The target is PII uridylyl-transferase from Pasteurellaceae, or possibly just one domain of it. The enzyme helps bacteria regulate nitrogen use by modifying the signalling protein PII. The binder is a nanobody, a single antibody domain that reaches its target mainly through three loops: CDR1, CDR2 and CDR3. Each candidate below changes the best design so far, called the reference. Structures and binding effects alike are computed, not measured, and may be mistaken.

Target sequence: MRFLNLDKTDQTEMELFALDRAGLLADVSAVFCELELNLCNAKITTIGEKAEDFFILTNKEDRALNEMERKALLERLLHILN
Starting nanobody: QVQLVESGGGLVQAGGSLRLSCAASGRISSTYLFGWFRQAPGKEREFVAAIFWSDGSAYYADSVKGRFTISRDNAKNTVYLQMNSLKPEDTAVYYCAALDIYGTSLYFGRWDYWGQGTQVTVSS

Residues are numbered sequentially along each chain. The target site pairs a helix with neighbouring strands. The helix, from Glu67 to His79, offers leucines (Leu73, Leu74, Leu77, Leu78) among charged residues (Glu67, Arg70, Lys71, Glu75). The strands contribute the stretch from Thr12 to Phe17, plus Lys50, Glu52 and Phe54. Leu81 and Asn82 sit in a loop at the edge.

Problem: What happens when binder residue 101, in CDR3, changes from a greasy, branched isoleucine to a larger aromatic one, Ile101Tyr?

Solution: Ile101Tyr is predicted to be very helpful, and it becomes the reference. Ile101 packs only against target Leu74. Tyr101 keeps that contact, adds Arg70 and Lys71, and its backbone hydrogen-bonds to Arg70. Elsewhere, binder Ser30 and Thr31 now reach Glu67, and Ala50 meets Leu78. The likely reason is size: the broad ring covers more of the helix.

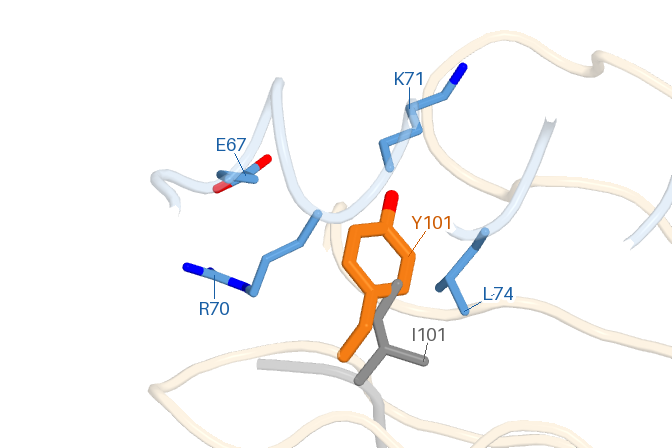
Close-up of Ile101Tyr, with the old side chain gray, the new one orange and target residues Glu67, Arg70, Lys71 and Leu74 blue. Only one of the repeated predictions is pictured each time, with dashes for its possible hydrogen bonds; the text follows the consensus of the predictions, so the two can differ.

Problem: Can CDR3 position 108 exchange its aromatic ring for a negative charge, through Phe108Glu?

Solution: Predicted affinity falls sharply, so the reference stays. Phe108 sits among target leucines 16, 77, 78 and 81, while its backbone pairs with the backbones of Glu15 and Phe17. The model cannot place Glu108 reliably, so its new contacts are unknown. A charged side chain probably pays a high price for entering such a greasy pocket.

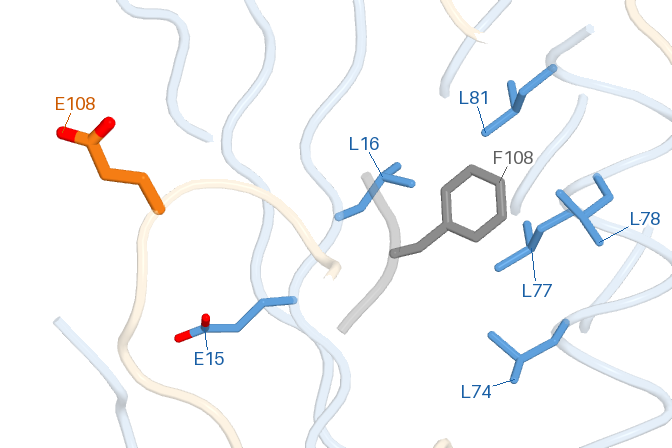
Phe108Glu laid onto the earlier design's pose, near target residues Glu15, Leu16, Leu74, Leu77, Leu78 and Leu81.

Problem: Position 101 now holds a tyrosine. How does the candidate fare with an acid there, Tyr101Glu?

Solution: It is predicted to bind much more weakly, and the reference is kept. Tyr101 lies over target Arg70, Lys71 and Leu74. An acid might seem welcome beside two positive residues, but the model finds no dependable position for it. Losing the broad aromatic surface is a plausible cause.

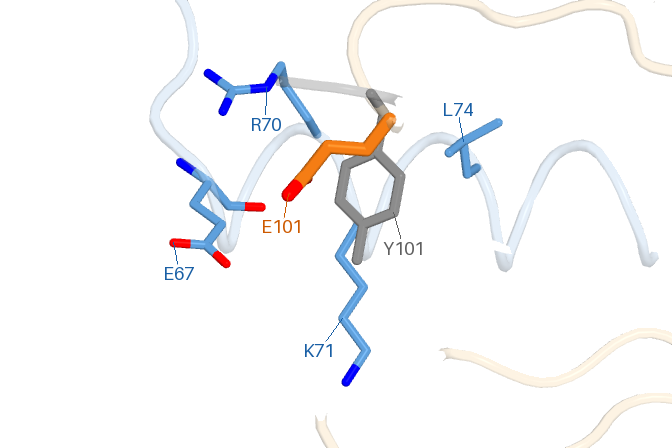
Close-up of Tyr101Glu, with target residues Glu67, Arg70, Lys71 and Leu74.

Problem: In CDR2, what follows when a charged residue gives way to a rigid, uncharged one, Asp55Pro?

Solution: This swap is predicted to be severely harmful and is set aside. In the reference, Asp55 forms a salt bridge with target Lys71, although it also sits near the like-charged Glu75. Proline cannot make that salt bridge, which may explain the loss. Where Pro55 itself settles is unclear.

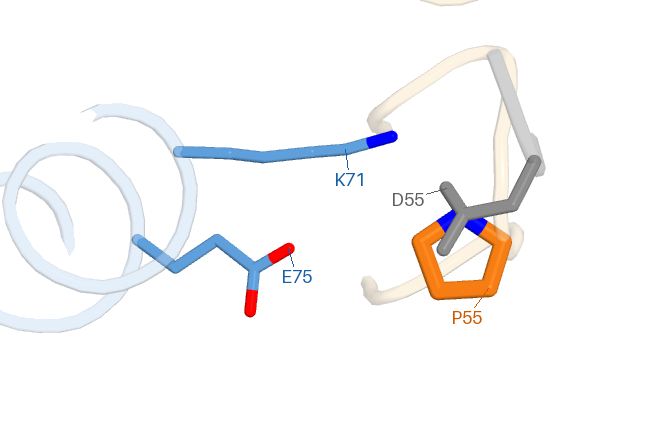
Close-up of Asp55Pro, with target residues Lys71 and Glu75.

Problem: Does position 52, also in CDR2, accept a long, positively charged side chain in place of an aromatic one, as in Phe52Arg?

Solution: The prediction is a large loss of affinity, and the reference does not change. Phe52 packs against target Lys71, Leu74, Glu75 and Leu78. The arginine's position cannot be read with confidence. It has no aromatic ring to lay against the leucines, which probably matters more than its chance to meet Glu75.

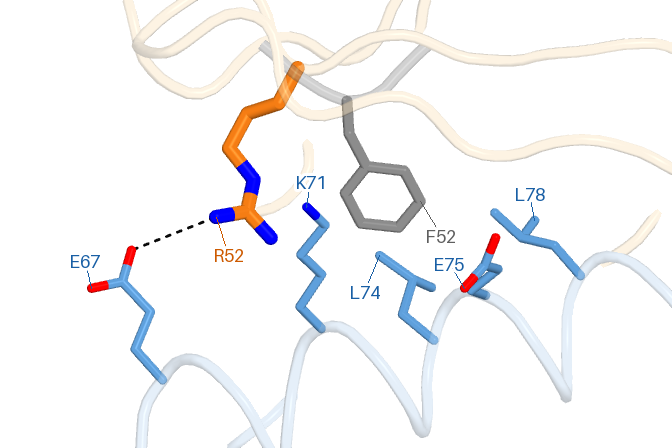
Close-up of Phe52Arg, with target residues Glu67, Lys71, Leu74, Glu75 and Leu78.

Problem: If position 101 mainly needs something greasy, will a small valine do? The candidate is Tyr101Val.

Solution: Predicted affinity drops steeply, leaving the reference in place. Tyr101 contacts Arg70, Lys71 and Leu74 on the target, with a backbone hydrogen bond to Arg70. No trustworthy placement emerges for Val101. Greasiness alone seems insufficient here; valine is too small to replace the ring's coverage.

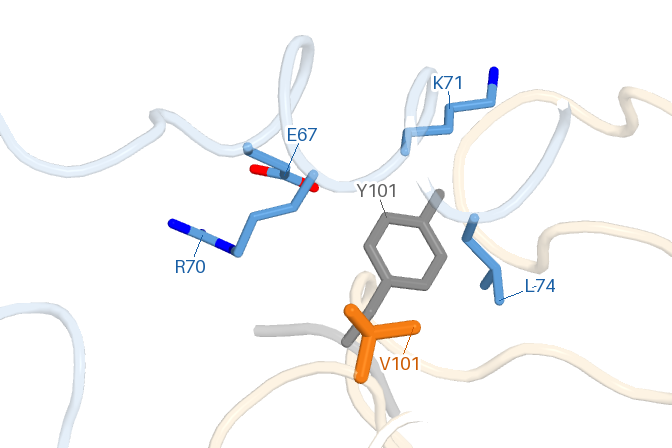
Close-up of Tyr101Val, with target residues Glu67, Arg70, Lys71 and Leu74.

Problem: What do three swaps do together: Phe52Ile and Ser54Gly in CDR2, with Phe108Leu in CDR3?

Solution: Together they are predicted to be strongly harmful, and none is carried forward. Phe52 and Phe108 both pack on target Leu78, with Phe108 also among Leu16, Leu77 and Leu81, whereas Ser54 makes only slight contact with Lys71. All three new residues are poorly placed in the model. Losing two aromatic rings may be the main cost, but this candidate cannot divide the blame.

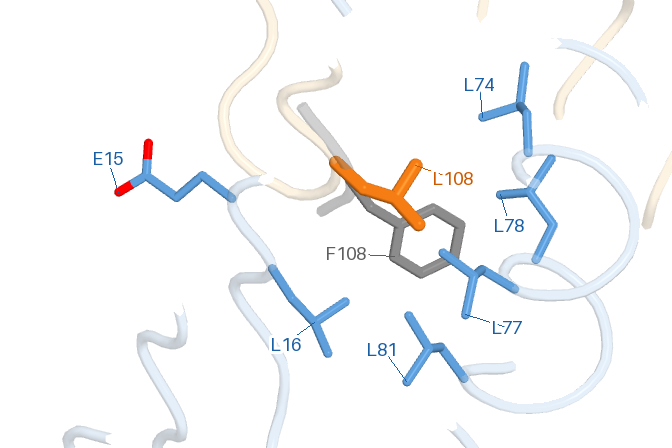
Close-up of Phe108Leu, with target residues Glu15, Leu16, Leu74, Leu77, Leu78 and Leu81.

Problem: How much does the ring at CDR3 position 102 matter? Tyr102Val puts a small, greasy side chain there.

Solution: The candidate is predicted to bind more weakly, so the reference stands. The direct contacts don't explain this, because Tyr102 and Val102 both touch target Arg70 only lightly. The visible losses lie elsewhere: Ser30 gives up its hydrogen bond to Glu67, and Leu106 no longer packs on Leu73 or Leu74. The swap may act through these neighbours.

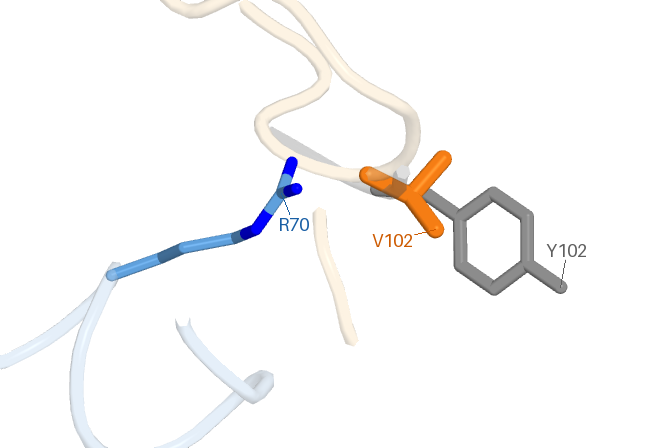
Close-up of Tyr102Val, with target residue Arg70.

Problem: Would a bigger, partly polar side chain serve CDR3 position 106, through Leu106Tyr?

Solution: No; predicted affinity falls a long way, and Leu106 remains. The leucine packs on target Met14, Leu73 and Leu74 while its backbone pairs with those of Glu13 and Glu15. Tyr106 keeps Met14 and Leu74 and gains Arg70, but loses Leu73 and the Glu15 pairing. Ser30 also loses its bond to Glu67, though Phe108 gains Leu74. The bulkier side chain probably suits this spot less well.

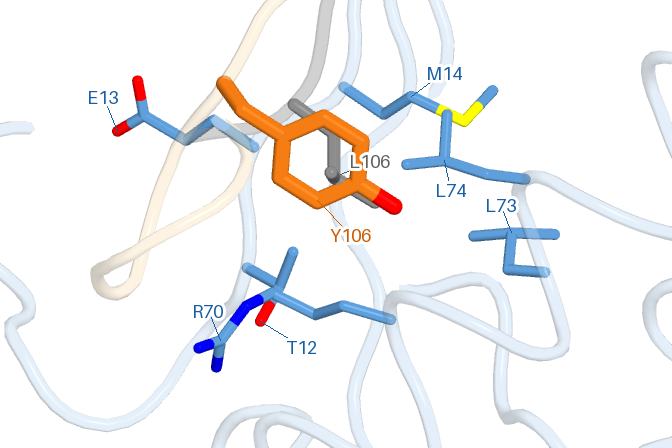
Close-up of Leu106Tyr, with target residues Thr12, Glu13, Met14, Arg70, Leu73 and Leu74.

Problem: Position 52 can also be tested with a greasy side chain that has no ring. What does Phe52Met do?

Solution: It is predicted to be very harmful, so the phenylalanine is retained. Met52 still packs on target Lys71, Leu74 and Glu75, but loses Leu78. Asp55 also moves out of its unfavorable closeness to Glu75, which ought to help. The contacts therefore account for only part of the drop; the missing aromatic surface is a reasonable suspect.

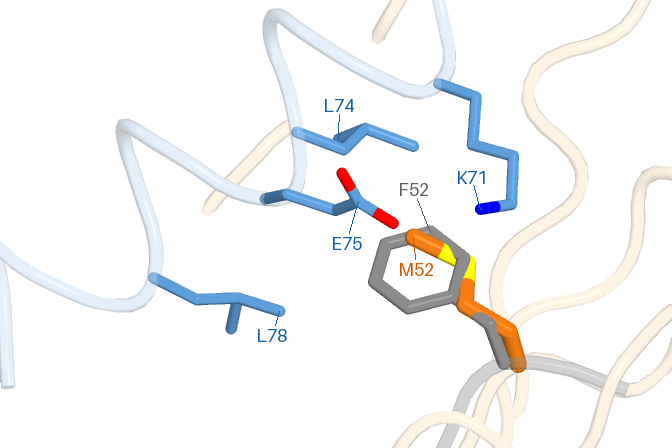
Close-up of Phe52Met, with target residues Lys71, Leu74, Glu75 and Leu78.

Problem: CDR3 position 103 has no side chain to speak of. What changes when it gains a large aromatic one, Gly103Tyr?

Solution: The swap is predicted to be harmless, with affinity about level, and it is not carried forward. Either residue's backbone hydrogen-bonds to target Arg70. Binder Glu44 gains a salt bridge with Lys50, Leu99 reaches Leu74, and Tyr102's backbone bonds to Arg70. Against that, Ser30 loses Glu67, Thr104 loses its backbone pairing with Glu13, and Leu106 loses Leu73. These changes may roughly cancel out.

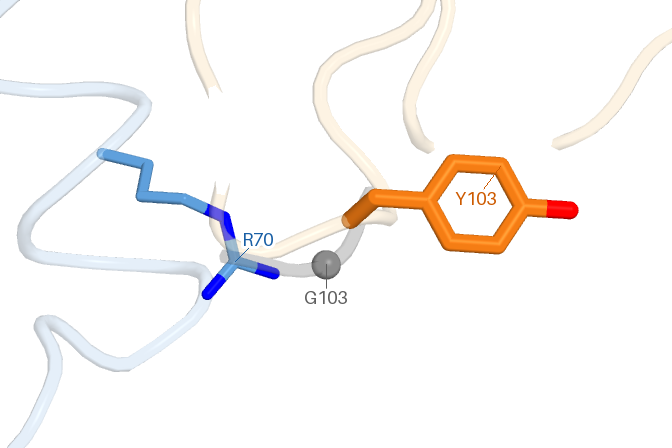
Close-up of Gly103Tyr, with target residue Arg70.

Problem: With acidic Glu13 and Glu15 on the nearby strand, does a positive charge suit position 106? The candidate is Leu106Lys.

Solution: Its predicted affinity is far lower, and the reference holds. Lys106 only grazes target Glu13. Gone are the packing on Met14, Leu73 and Leu74 and both backbone pairings with the strand. Ser30 and Thr104 lose hydrogen bonds too, while Phe108 trades Leu16 for Met14, Arg70 and Leu73. A charged side chain is probably a poor substitute for leucine on this greasy patch.

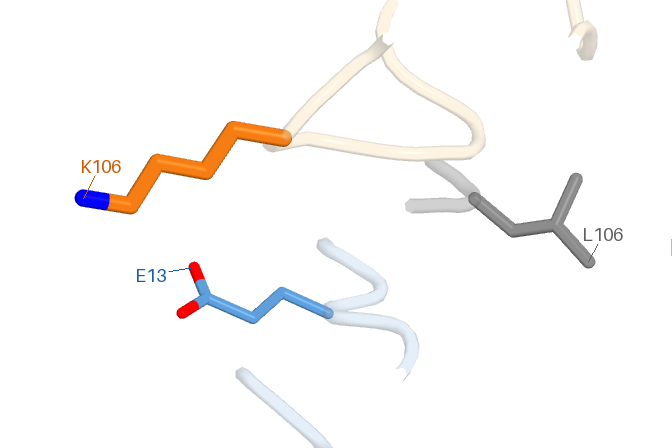
Close-up of Leu106Lys, with the old binder laid onto the new pose, and target residue Glu13.

Problem: What if position 101 carries a long, positive side chain instead of its tyrosine, Tyr101Arg?

Solution: A large loss is predicted, and Tyr101 stays. Its contacts with target Arg70, Lys71 and Leu74 are at stake, and the model gives no reliable view of what replaces them. Repulsion from the two positive residues could contribute, but a negative charge fails here as well. The shared loss of the aromatic ring fits both results better.

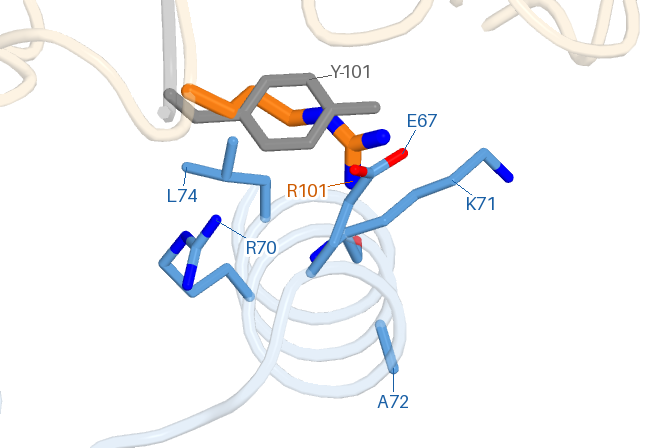
Tyr101Arg laid onto the earlier design's pose, near target residues Glu67, Arg70, Lys71, Ala72 and Leu74.

Problem: How do three swaps work in combination: Ser57Asn in CDR2, with Tyr102Asn and Ser105Leu in CDR3?

Solution: As a set they are predicted to be helpful, and all three enter the reference. Asn57 hydrogen-bonds to target Glu75, where Ser57 made only slight contact. Asn102 bonds to and packs on Glu67, while Tyr102 just brushed Arg70. Leu105 gives up hydrogen bonds to Arg2 and Glu13 but packs on Glu13, Met14, Glu15 and Phe54. Glu44 also gains a salt bridge with Lys50, though Ser30, Thr104 and Leu106 each lose a contact. Better-matched polar and greasy contacts may explain the gain, but the credit is shared.

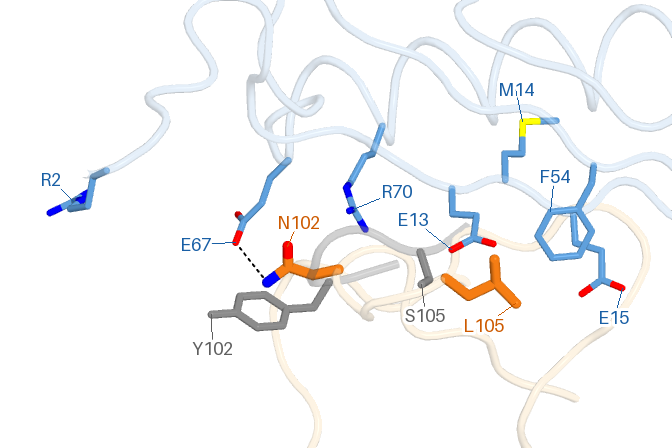
Close-up of Ser105Leu and Tyr102Asn, with target residues Arg2, Glu13, Met14, Glu15, Phe54, Glu67 and Arg70.

Problem: What is the joint effect of Asp55Glu in CDR2 with Leu99Phe and Phe108Glu in CDR3?

Solution: The trio is predicted to bind much more weakly, so none of it is kept. Asp55 holds its salt bridge with target Lys71, Leu99 lightly touches Leu74, and Phe108 fills the leucine pocket. None of the replacements is placed dependably. Phe108Glu was also very harmful alone in an earlier reference, so a buried charge probably contributes here; the other two swaps cannot be judged.

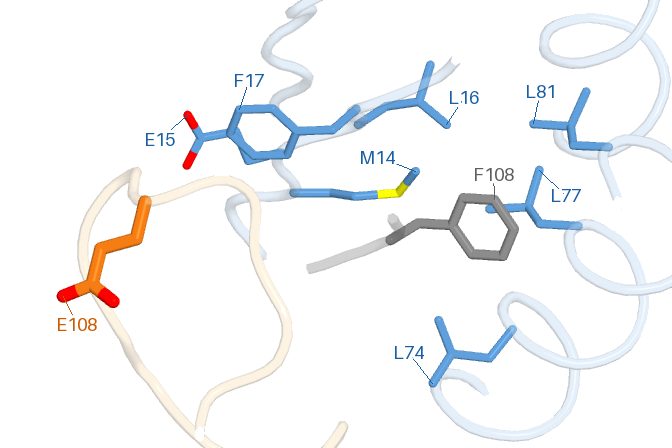
Phe108Glu laid onto the earlier design's pose, near target residues Met14, Glu15, Leu16, Phe17, Leu74, Leu77 and Leu81.

Problem: Three tyrosines change at once: Tyr59Ala in CDR2, and Tyr101Arg and Tyr107Trp in CDR3. What is the result?

Solution: The combination is predicted to be severely harmful and is dropped. Tyr59 hydrogen-bonds to target Glu75 and packs on Leu78, Tyr101 covers Arg70, Lys71 and Leu74, and Tyr107 packs on Glu15 and Phe17. The replacements have no clear positions. Losing the ring at 101, costly by itself before, likely plays a part, but the shares of Tyr59Ala and Tyr107Trp stay unknown.

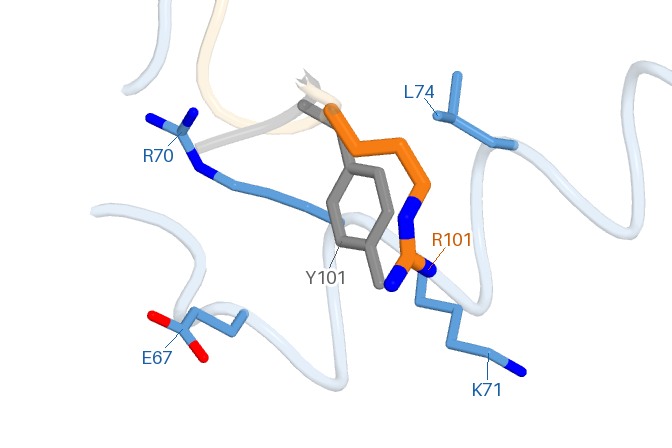
Tyr101Arg laid onto the earlier design's pose, near target residues Glu67, Arg70, Lys71 and Leu74.

Problem: What does a positive charge do at CDR3 position 107, when Tyr107Lys is made alone?

Solution: Predicted affinity rises strongly, and the swap joins the reference. This is not a simple gain in contact: Tyr107 packs on target Glu15 and Phe17, whereas Lys107 only lightly meets Glu15 and Leu74. Meanwhile, binder Arg110 gains a salt bridge with Glu52. Positive charge near this acidic strand region may help, though the contacts do not fully explain so large an effect.

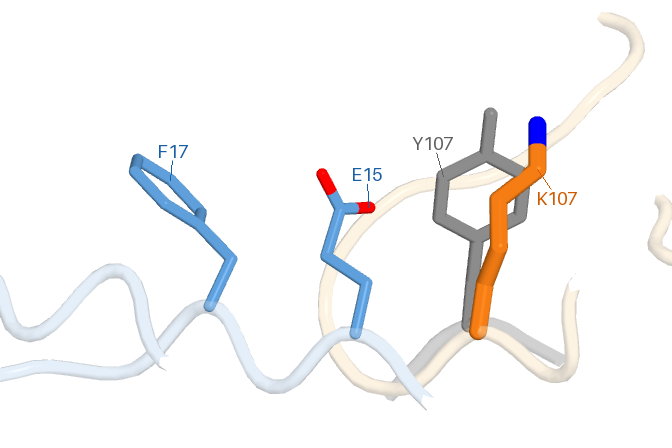
Close-up of Tyr107Lys, with target residues Glu15 and Phe17.

The last reference is the best design overall, predicted to bind far more tightly than the starting nanobody. It carries Ser57Asn, Ile101Tyr, Tyr102Asn, Ser105Leu and Tyr107Lys.

Final nanobody: QVQLVESGGGLVQAGGSLRLSCAASGRISSTYLFGWFRQAPGKEREFVAAIFWSDGNAYYADSVKGRFTISRDNAKNTVYLQMNSLKPEDTAVYYCAALDYNGTLLKFGRWDYWGQGTQVTVSS

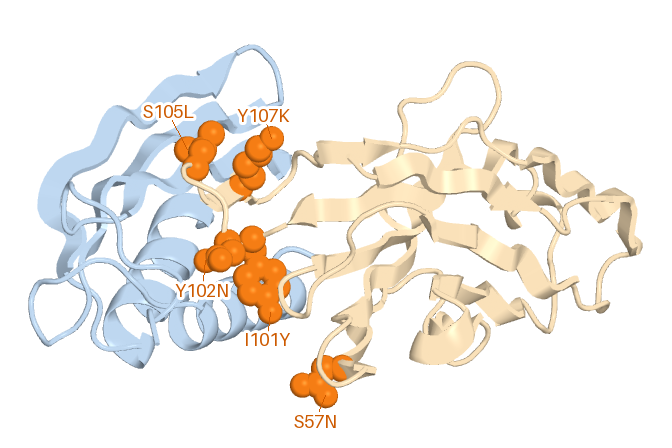
The whole final complex, with the target pale blue, the binder pale orange and the side chains that differ from the start shown as orange spheres.

What does this target want from a binder? The predictions favor aromatic and greasy side chains over the helix's leucines, with charged and polar groups matched around them. Phe108 belongs in the leucine pocket, and a negative charge there is best avoided. Phe52 also looks valuable, since both arginine and methionine are costly. Leucine at either position was tried only in part: Phe108Leu failed inside a trio, so its own effect is open.

At position 101, tyrosine is favored over isoleucine, valine, glutamate and arginine, which points to a broad aromatic surface rather than mere greasiness or charge. Position 106 favors leucine; tyrosine and lysine both weaken predicted binding. At position 55, aspartate pairs with target Lys71 and proline should be avoided, while glutamate remains unresolved because it was tested only in a group.

Around this core, asparagine at 57 and 102 and leucine at 105 are promising as a set, without proof of what each adds. Valine at 102 is unfavorable, and position 103 tolerates tyrosine without a clear benefit. Lysine at 107 is strongly favored, and Arg110 can pair with target Glu15 and Glu52. The broad lesson is to keep charges out of the leucine pocket and place them where the target offers an opposite partner.